Tuning a nanobody against the acetolactate synthase small subunit

The target, a bacterial acetolactate synthase small subunit: MKHTISILLENRFGAFDRVANLFSGKGFNLHSITIGETEIKDVMRMTIVTSGDDQIVDQVLKQLNRLVDTLKVVDLTEHERTERELALITVSYQKGNLQELKNISDIFRGKIVDINNKSIMFEITGPPVKINAAVNVLMPYGIKEMARTGTVALKRGEQINVAKPDLEPV

The starting nanobody: EVQLVESGGGLVQPGGSLRLSCAASGYTDSILAEGWYRQAPGKGREFVAAITRDGFLNYADSVKGRFTISRDNSKNTVYLQMNSLRAEDTAVYYCAALLYGRPPRFYWGQGTQVTVSS

A model of the two together, with the target as the first chain:
């Protein structure tokens, strides 16, 4: 089962490592990890997309809540949420297929962000399922390289209580 | 291989509506996405709308809010509902299907003329 987990953590030395080790030691498949600053000074948000046994995921969620660095842990998997990712994809091309690659980019609302004699780079943003569909279509042309940010996700309609009473302006 | 047959084009006044249909036959199980492109005289073929196998939709900015793409999987038919038509929508409209392959290939219909008289 795939799980999307959101963690607010204090930006302290070693906090990321402690969180990551709980997943690495449990035999999970980690699909993505993102971490970034929040609107609250010294508070980071980490989004983890992983697959594994639901019972083992529950154990990890309990362990995450016990870490001194974690302020809030939410399993977004069964909640309505907004998910987004950005990908940069460099594809080989020949003169005869440039128009087809442009048409594919149109289908996925991609942007051409670089082009040279041998390759074209697309920027594609959206839900991870959109990125995956675009990659599958582009793969047979010859993807030279790809960089994906990983998933950021927020729960729809939920207030983050830690963010309200203790916020410092950024 | 896939064959695409468009229908529903014609002459319409500004502000009017048309519904285009694209019936697909052949190896339709390989279709990854379907959509509509258009080509006005003296211009290149431009993207209008698409729907992927997974149901993701995309529209060109110029038609967003006025055009709606939909698909009937039981009939292997894709529709383009065009409302609030403008003179600049005048073009030959082409149905397109993107099929799985190495590399994936676009298949195109013969096109249907849409004329919006001002």
């Amino acid at each position: 089962m795939k799980h999307t987990i959101s963690i607010l953590l204090e930006n302290r030395f070693g906090a990321f490592d402690r969180v990551a080790n709980l997943f690495s030691g449990k035999g999970f498949n980690l699909h993505s990890i993102t971490i970034g600053e929040t609107e609250i000074k010294d508070v980071m948000r980490m989004t983890i997309v992983t697959s594994g046994d639901d019972q083992i995921v529950d154990q990890v969620l309990k362990q995450l809540n016990r870490l001194v660095d974690t302020l809030k842990v939410v399993d977004l998997t069964e909640h309505e949420r907004t998910e987004r990712e950005l990908a940069l994809i460099t594809v080989s091309y020949q003169k005869g297929n440039l128009q087809e690659l442009k048409n594919i980019s149109d289908i996925f609302r991609g942007k051409i962000v670089d082009i040279n004699n041998k390759s074209i780079m697309f920027e594609i943003t959206g839900p991870p399922v959109k990125i995956n569909a675009a990659v599958n279509v582009l793969m047979p042309y010859g993807i030279k390289e790809m960089a994906r940010t990983g998933t950021v996700a927020l729960k729809r309609g939920e207030q983050i209580n830690v963010a309200k009473p203790d916020l410092e302006p950024v | 291989e896939v064959q695409l047959v468009e229908s529903g084009g014609g002459l319409v006044q500004p502000g009017g509506s048309l519904r285009l249909s694209c019936a697909a036959s052949g190896y339709t199980d390989s279709i990854l996405a379907e959509g509509w492109y258009r080509q006005a005289p003296g211009k290149g073929r431009e993207f209008v709308a698409a729907i992927t196998r997974d149901g993701f939709l995309n529209y060109a900015d110029s038609v967003k809010g006025r055009f709606t793409i939909s698909r009937d999987n039981s009939k292997n038919t894709v529709y383009l509902q065009m409302n609030s038509l403008r003179a600049e929508d005048t073009a030959v409209y082409y149905c397109a299907a993107l099929l799985y392959g190495r590399p994936p290939r676009f298949y195109w219909g013969q096109g249907t003329q849409v004329t919006v008289s001002s």

The site is mostly helical, spanning the target's Gly96 to Arg109 and Val129 to Tyr141, plus loop residue Pro169. Hydrophobic side chains such as Ile104, Ile107 and Val137 lie among charged ones such as Glu100 and Asp106. Every structure and binding effect here comes from a prediction model, so treat them as plausible estimates rather than measurements.

Each step mutates the template, meaning the best design so far. Mutations are always in the nanobody, numbered sequentially rather than by an antibody scheme.

Step 1 is Phe106→Arg in CDR3. The starting design has no reliable pose, so the old contacts are unknown. The result is a predicted loss, and with the variant also unplaced, no contact explains it.

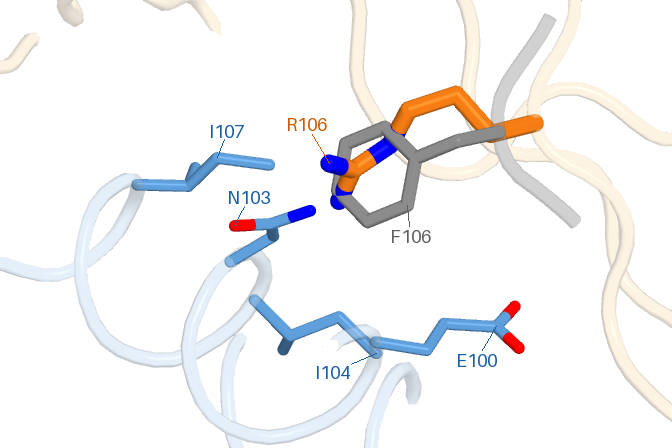
Phe106→Arg beside the target's Glu100, Asn103, Ile104 and Ile107, with the old side chain gray, the new one orange and target residues blue. The close-ups each come from a single predicted structure, whose polar contacts are dashed; the description keeps to bonds found in a majority of the models.

Step 2 tries Tyr100→Asn, also in CDR3 of the unplaced starting design. A large predicted gain makes this the template. The nanobody now settles onto the site, with Asn100 against the target's Pro140. A small polar side chain may be easier to accommodate there than a ring.

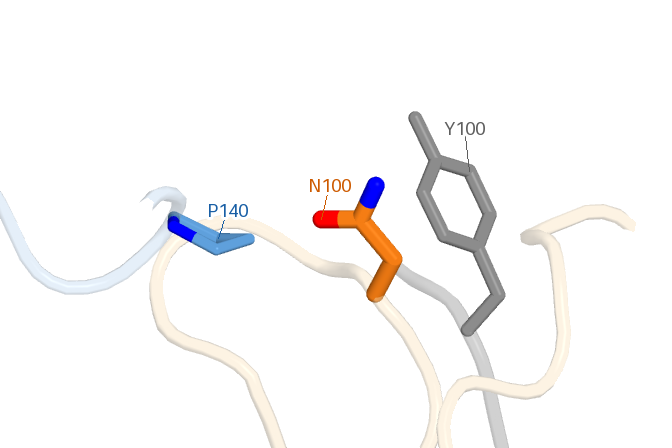
Tyr100→Asn beside the target's Pro140.

Step 3, Pro104→Asp, replaces a CDR3 proline resting on the target's Pro140 and Tyr141. The predicted loss is large, and the pose becomes uncertain. Proline probably stiffens the loop and offers those rings a nonpolar face, and aspartate does neither.

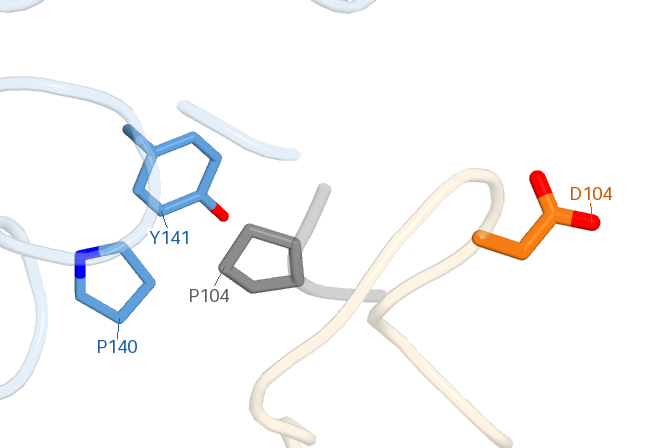
Pro104→Asp, overlaid on the template's pose, with the target's Pro140 and Tyr141.

Step 4 is Asn58→Asp in CDR2. The asparagine hydrogen-bonds to the backbone of the target's Asp106 and Ile107 and leans on Ile107. This brings a large predicted loss, with no dependable pose. Aspartate cannot donate a side-chain hydrogen bond, and nearby carbonyl oxygens may repel its charge.

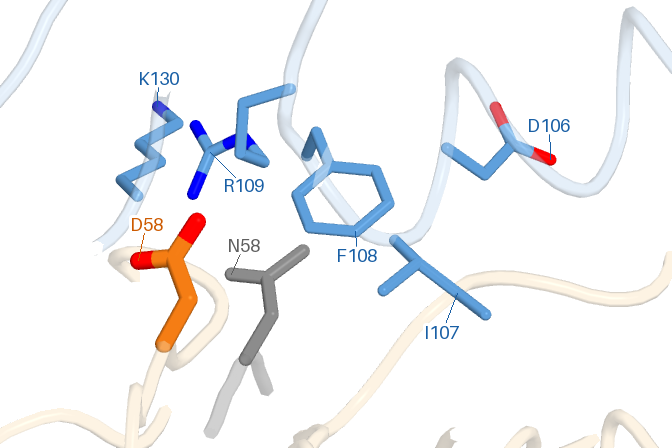
Asn58→Asp with the target's Asp106, Ile107, Phe108 and Arg109.

Step 5 combines Ser30→Arg/Asn58→Ser/Asn100→Tyr. Ser30 in CDR1 has no lasting contact, Asn58 holds the target's backbone, and Asn100 meets its Pro140. Together they give a large predicted loss. Arg30 stays free, Ser58 bonds to the backbone of the target's Ile107, and Tyr100 still reaches Pro140. The contacts offer little explanation, though step 2 casts suspicion on tyrosine.

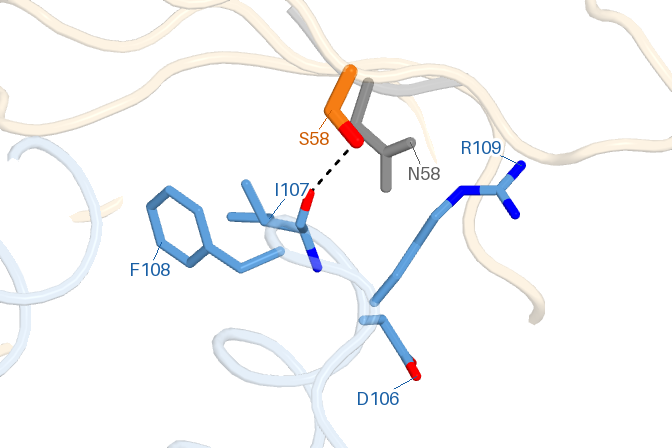
Asn58→Ser, one of this step's mutations, with the target's Asp106 through Arg109.

Step 6 takes Asn58→Ser alone, again replacing the amide that bonds to the target's Asp106 and Ile107. It yields a predicted gain and becomes the template. Serine keeps the hydrogen bond and packing with Ile107, while the nanobody's Phe106 slips off that residue. A shorter neutral donor may simply fit better. The previous loss therefore probably came from the other mutations.

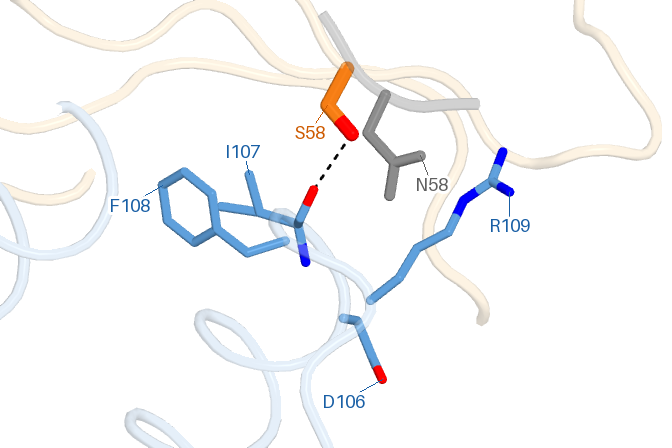
Asn58→Ser with the target's Asp106 through Arg109.

Step 7 is Glu34→Met/Phe56→Tyr/Leu99→Val. Only Phe56, in CDR2, steadily touches the target, at Phe108, Lys130 and Ala133. Predicted binding is essentially unchanged, so the template stays. Tyr56 covers the same patch, and the other two remain uninvolved. A new salt bridge from Lys64 to the target's Glu168 may offset packing lost at its Pro140 and Val137.

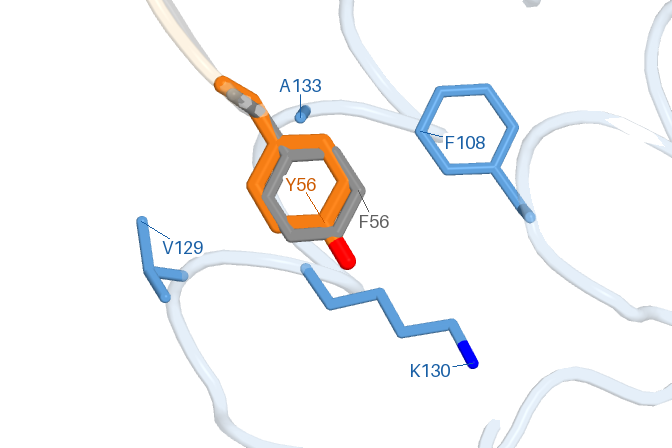
Phe56→Tyr with the target's Phe108, Val129, Lys130 and Ala133.

Step 8 is Phe106→Tyr. The phenylalanine lies across the target's Glu100, Asn103 and Ile104, and its backbone hydrogen-bonds to Glu100. One added hydroxyl causes a large predicted loss. The backbone bond survives, but the Ile104 contact goes. This spot seems to favor a wholly nonpolar ring, which would also fit arginine's earlier showing.

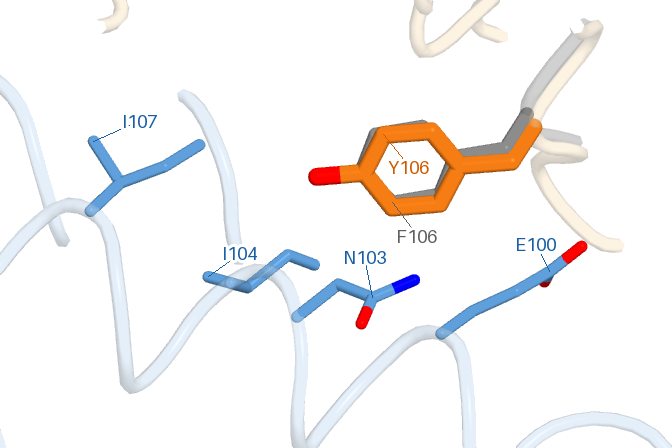
Phe106→Tyr with the target's Glu100, Asn103, Ile104 and Ile107.

Step 9 tries Ser58→Asn/Leu98→Phe/Asn100→Tyr, at residues touching the target's Ile107, Ile104 and Pro140, respectively. A large predicted loss follows, and the model can no longer place the nanobody reliably. Two of these mutations undo earlier gains, so Phe98 cannot be judged separately.

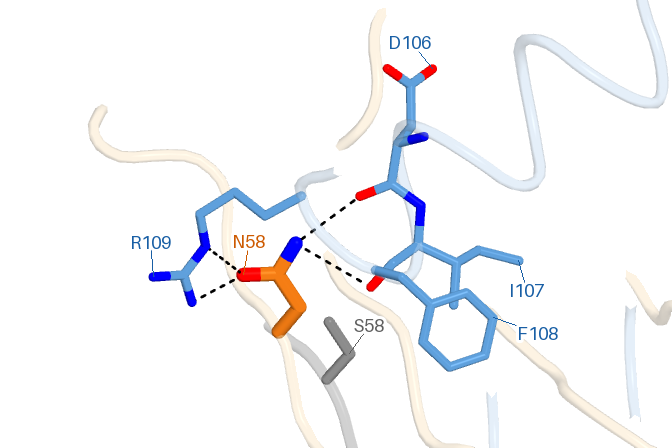
Ser58→Asn with the target's Asp106 through Arg109.

Step 10 is Tyr59→Trp/Arg105→Lys/Phe106→Asn. Tyr59 in CDR2 bonds through its backbone to the target's Arg109, Arg105 grazes its Glu100, and Phe106 covers its Glu100, Asn103 and Ile104. The combination is a predicted loss. Trp59 and Lys105 keep the old contacts, but Asn106 retains only Glu100, and the nanobody's Tyr37 loses a hydrogen bond to the target's Asn103. The missing ring is the likeliest cause, though it is not isolated.

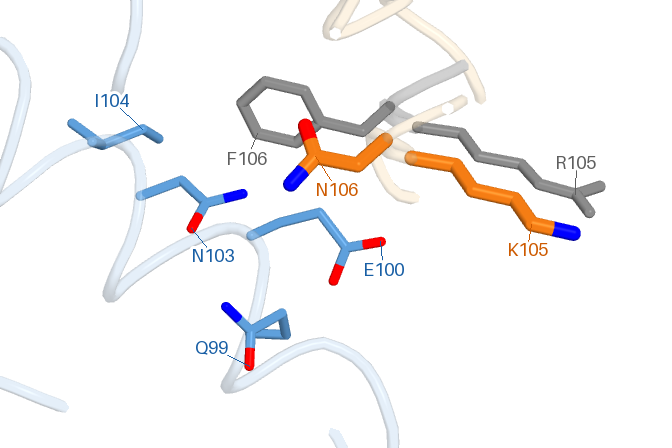
Arg105→Lys and Phe106→Asn with the target's Glu100, Asn103 and Ile104.

Step 11, Pro104→Glu, returns to the proline on the target's Pro140 and Tyr141. The outcome is a large predicted loss. Glutamate leaves both rings and merely brushes the target's Glu100, while the nanobody's Leu32 and Asn100 also let go of Pro140. As with aspartate, a flexible acid seems unable to hold this edge of the interface.

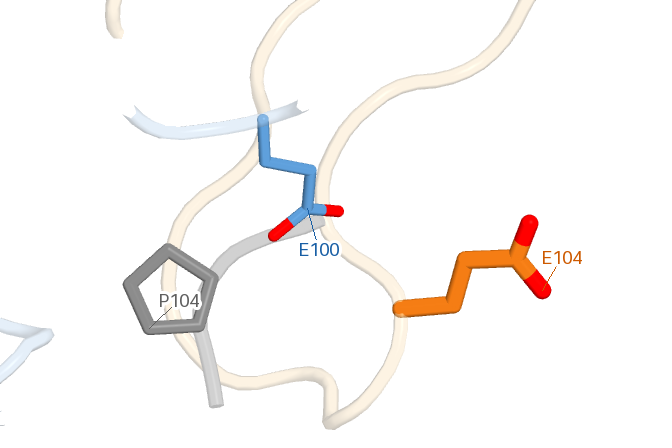
Pro104→Glu, with the template overlaid on the new pose, near the target's Glu100.

Step 12 is Tyr59→Phe, at the residue whose backbone bonds to the target's Arg109. The prediction holds level, and the template stays. The bond persists, presumably because it needs no particular side chain.

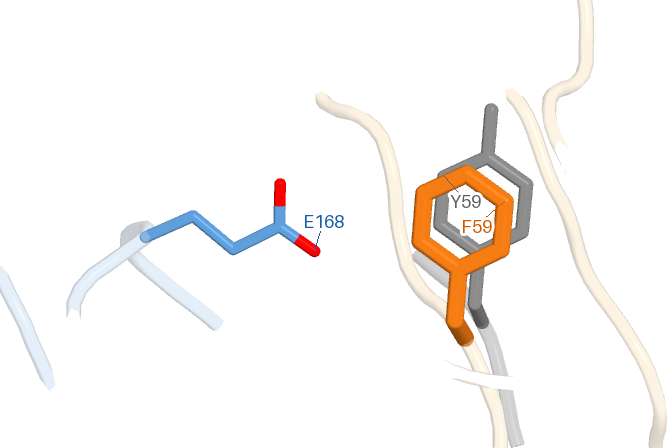
Tyr59→Phe near the target's Glu168.

Step 13 combines Asp29→Ser/Ala33→Leu/Phe56→Tyr. In CDR1, Asp29 has no stable contact and Ala33 just reaches the target's Ile107, while Phe56 sits on its Phe108, Lys130 and Ala133. This is a predicted gain, and all three enter the template. Leu33 packs on the target's Ile107 and Val137, as the nanobody's Thr52 leaves Val137. Ser29 stays free, and Tyr56 keeps the same partners. In CDR3, Pro103 and Pro104 add contacts with the target's Tyr141, and Arg105 forms a salt bridge with its Glu100. Leucine filling a hydrophobic gap is an attractive explanation, but it is never tested alone.

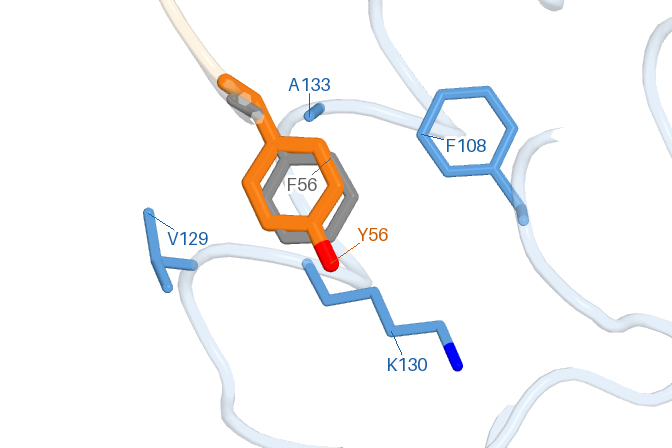
Phe56→Tyr with the target's Phe108, Val129, Lys130 and Ala133.

Step 14 tries Glu34→Met, at a CDR1 position with no regular partner on the target. There is no real predicted change, and the template stands. Methionine finds no partner either. The salt bridge from Arg105 disappears, which suggests it contributes little.

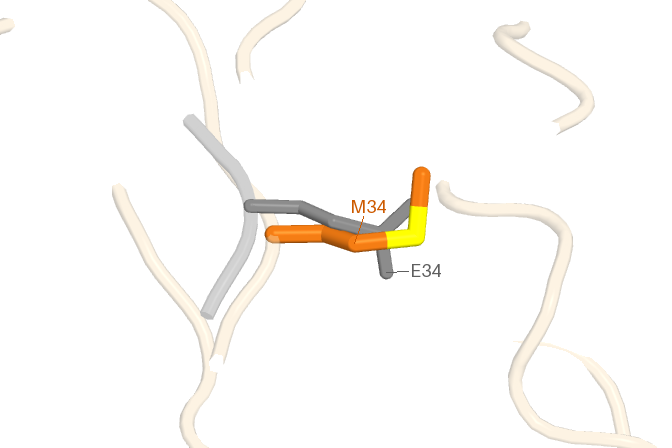
Glu34→Met, with no target residue close enough to draw.

Step 15 is Leu57→Ile, where the CDR2 leucine skims the target's Pro169. Predicted binding barely moves, so leucine stays. Isoleucine drops a contact that was probably too light to matter.

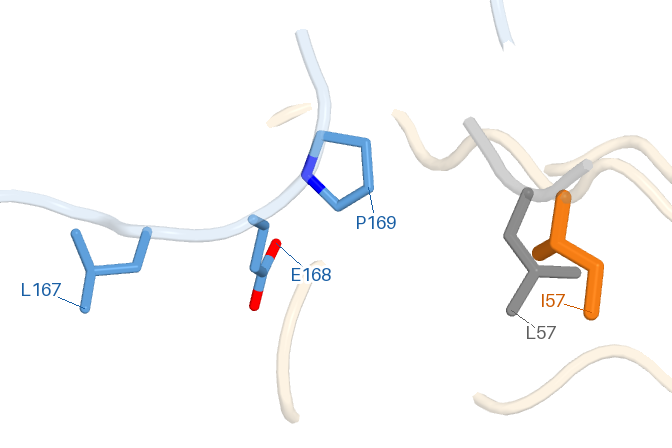
Leu57→Ile near the target's Leu167, Glu168 and Pro169.

Step 16 is Ser29→Asp/Leu57→Ile/Gly101→Arg. Ser29 is free, while Leu57 and CDR3's Gly101 only graze the target's Pro169 and Pro140, respectively. The prediction is a draw, leaving the template in place. None of the new residues makes steady contact, and Pro104 loses its backbone bond to the target's Tyr141. Restoring aspartate at no evident cost hints that Ser29 did not drive step 13.

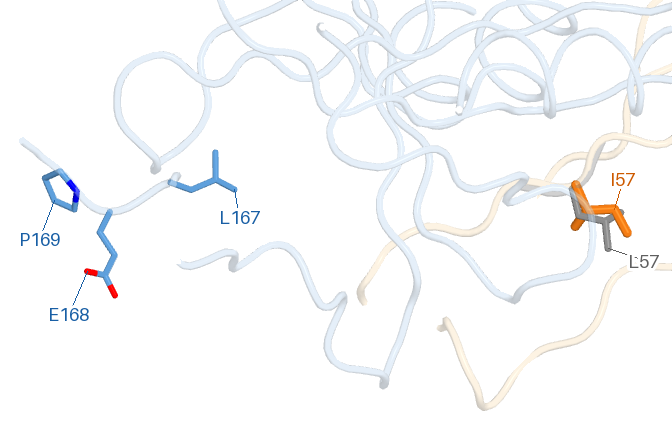
Leu57→Ile, one of this step's mutations, near the target's Leu167, Glu168 and Pro169.

Step 17 tries Ala50→Trp/Leu57→Tyr/Pro103→Tyr. Ala50 in CDR2 touches the target's Ile107, Leu57 skims its Pro169, and Pro103 rests on its Asn97 and Tyr141. The set gives a predicted loss. Trp50 still meets Ile107, Tyr57 packs on Pro169, and Tyr103 shifts to the target's Gln94. However, the nanobody's Tyr37 leaves the target's Asn103, and Ser58 stops packing on Ile107. The added bulk may push neighbors away, though no single mutation can be blamed.

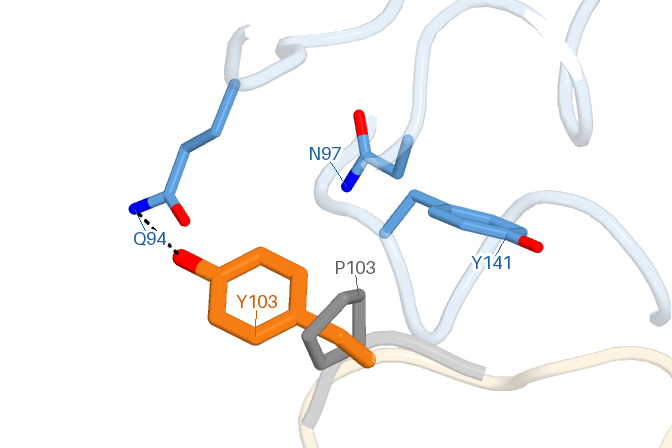
Pro103→Tyr with the target's Gln94, Asn97 and Tyr141.

The best design is the template from step 13, carrying Asp29→Ser/Ala33→Leu/Phe56→Tyr/Asn58→Ser/Tyr100→Asn. It has a confidently modelled interface and shows a large predicted gain over the start.

Its sequence: EVQLVESGGGLVQPGGSLRLSCAASGYTSSILLEGWYRQAPGKGREFVAAITRDGYLSYADSVKGRFTISRDNSKNTVYLQMNSLRAEDTAVYYCAALLNGRPPRFYWGQGTQVTVSS

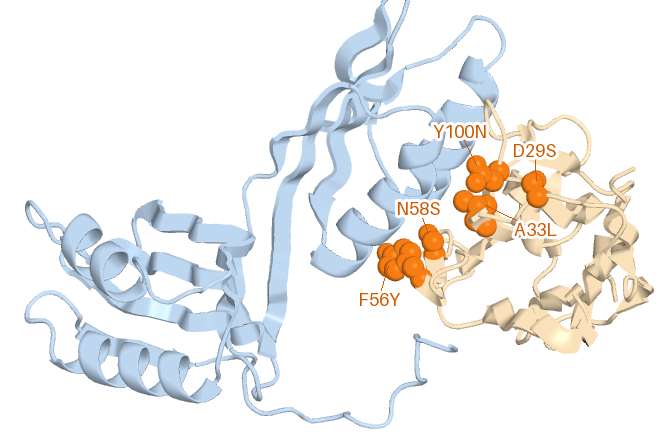
The final complex, with the target pale blue, the nanobody pale orange and side chains that differ from the start as orange spheres.

The predictions favor a binder that surrounds the target's Ile107 with nonpolar side chains, here Leu33, Phe47 and Ala50, and meets its backbone with a small neutral donor, Ser58. An aromatic at binder position 56 covers the target's Phe108, Lys130 and Ala133. In CDR3, Phe106 and Leu98 cover the target's Ile104, while Pro103, Pro104 and the compact Asn100 line its Pro140 and Tyr141. Polar links complete the model, running from the nanobody's Tyr37, Asp54 and Asp61 to the target's Asn103, Asn136 and Arg109, respectively, though those three positions go untested.

Binder positions 29, 34, 57 and 59 look tolerant of the changes tried. The predictions argue against acids at 58 or 104, tyrosine at 100, polar replacements for Phe106, and crowding the interface with several large aromatics at once.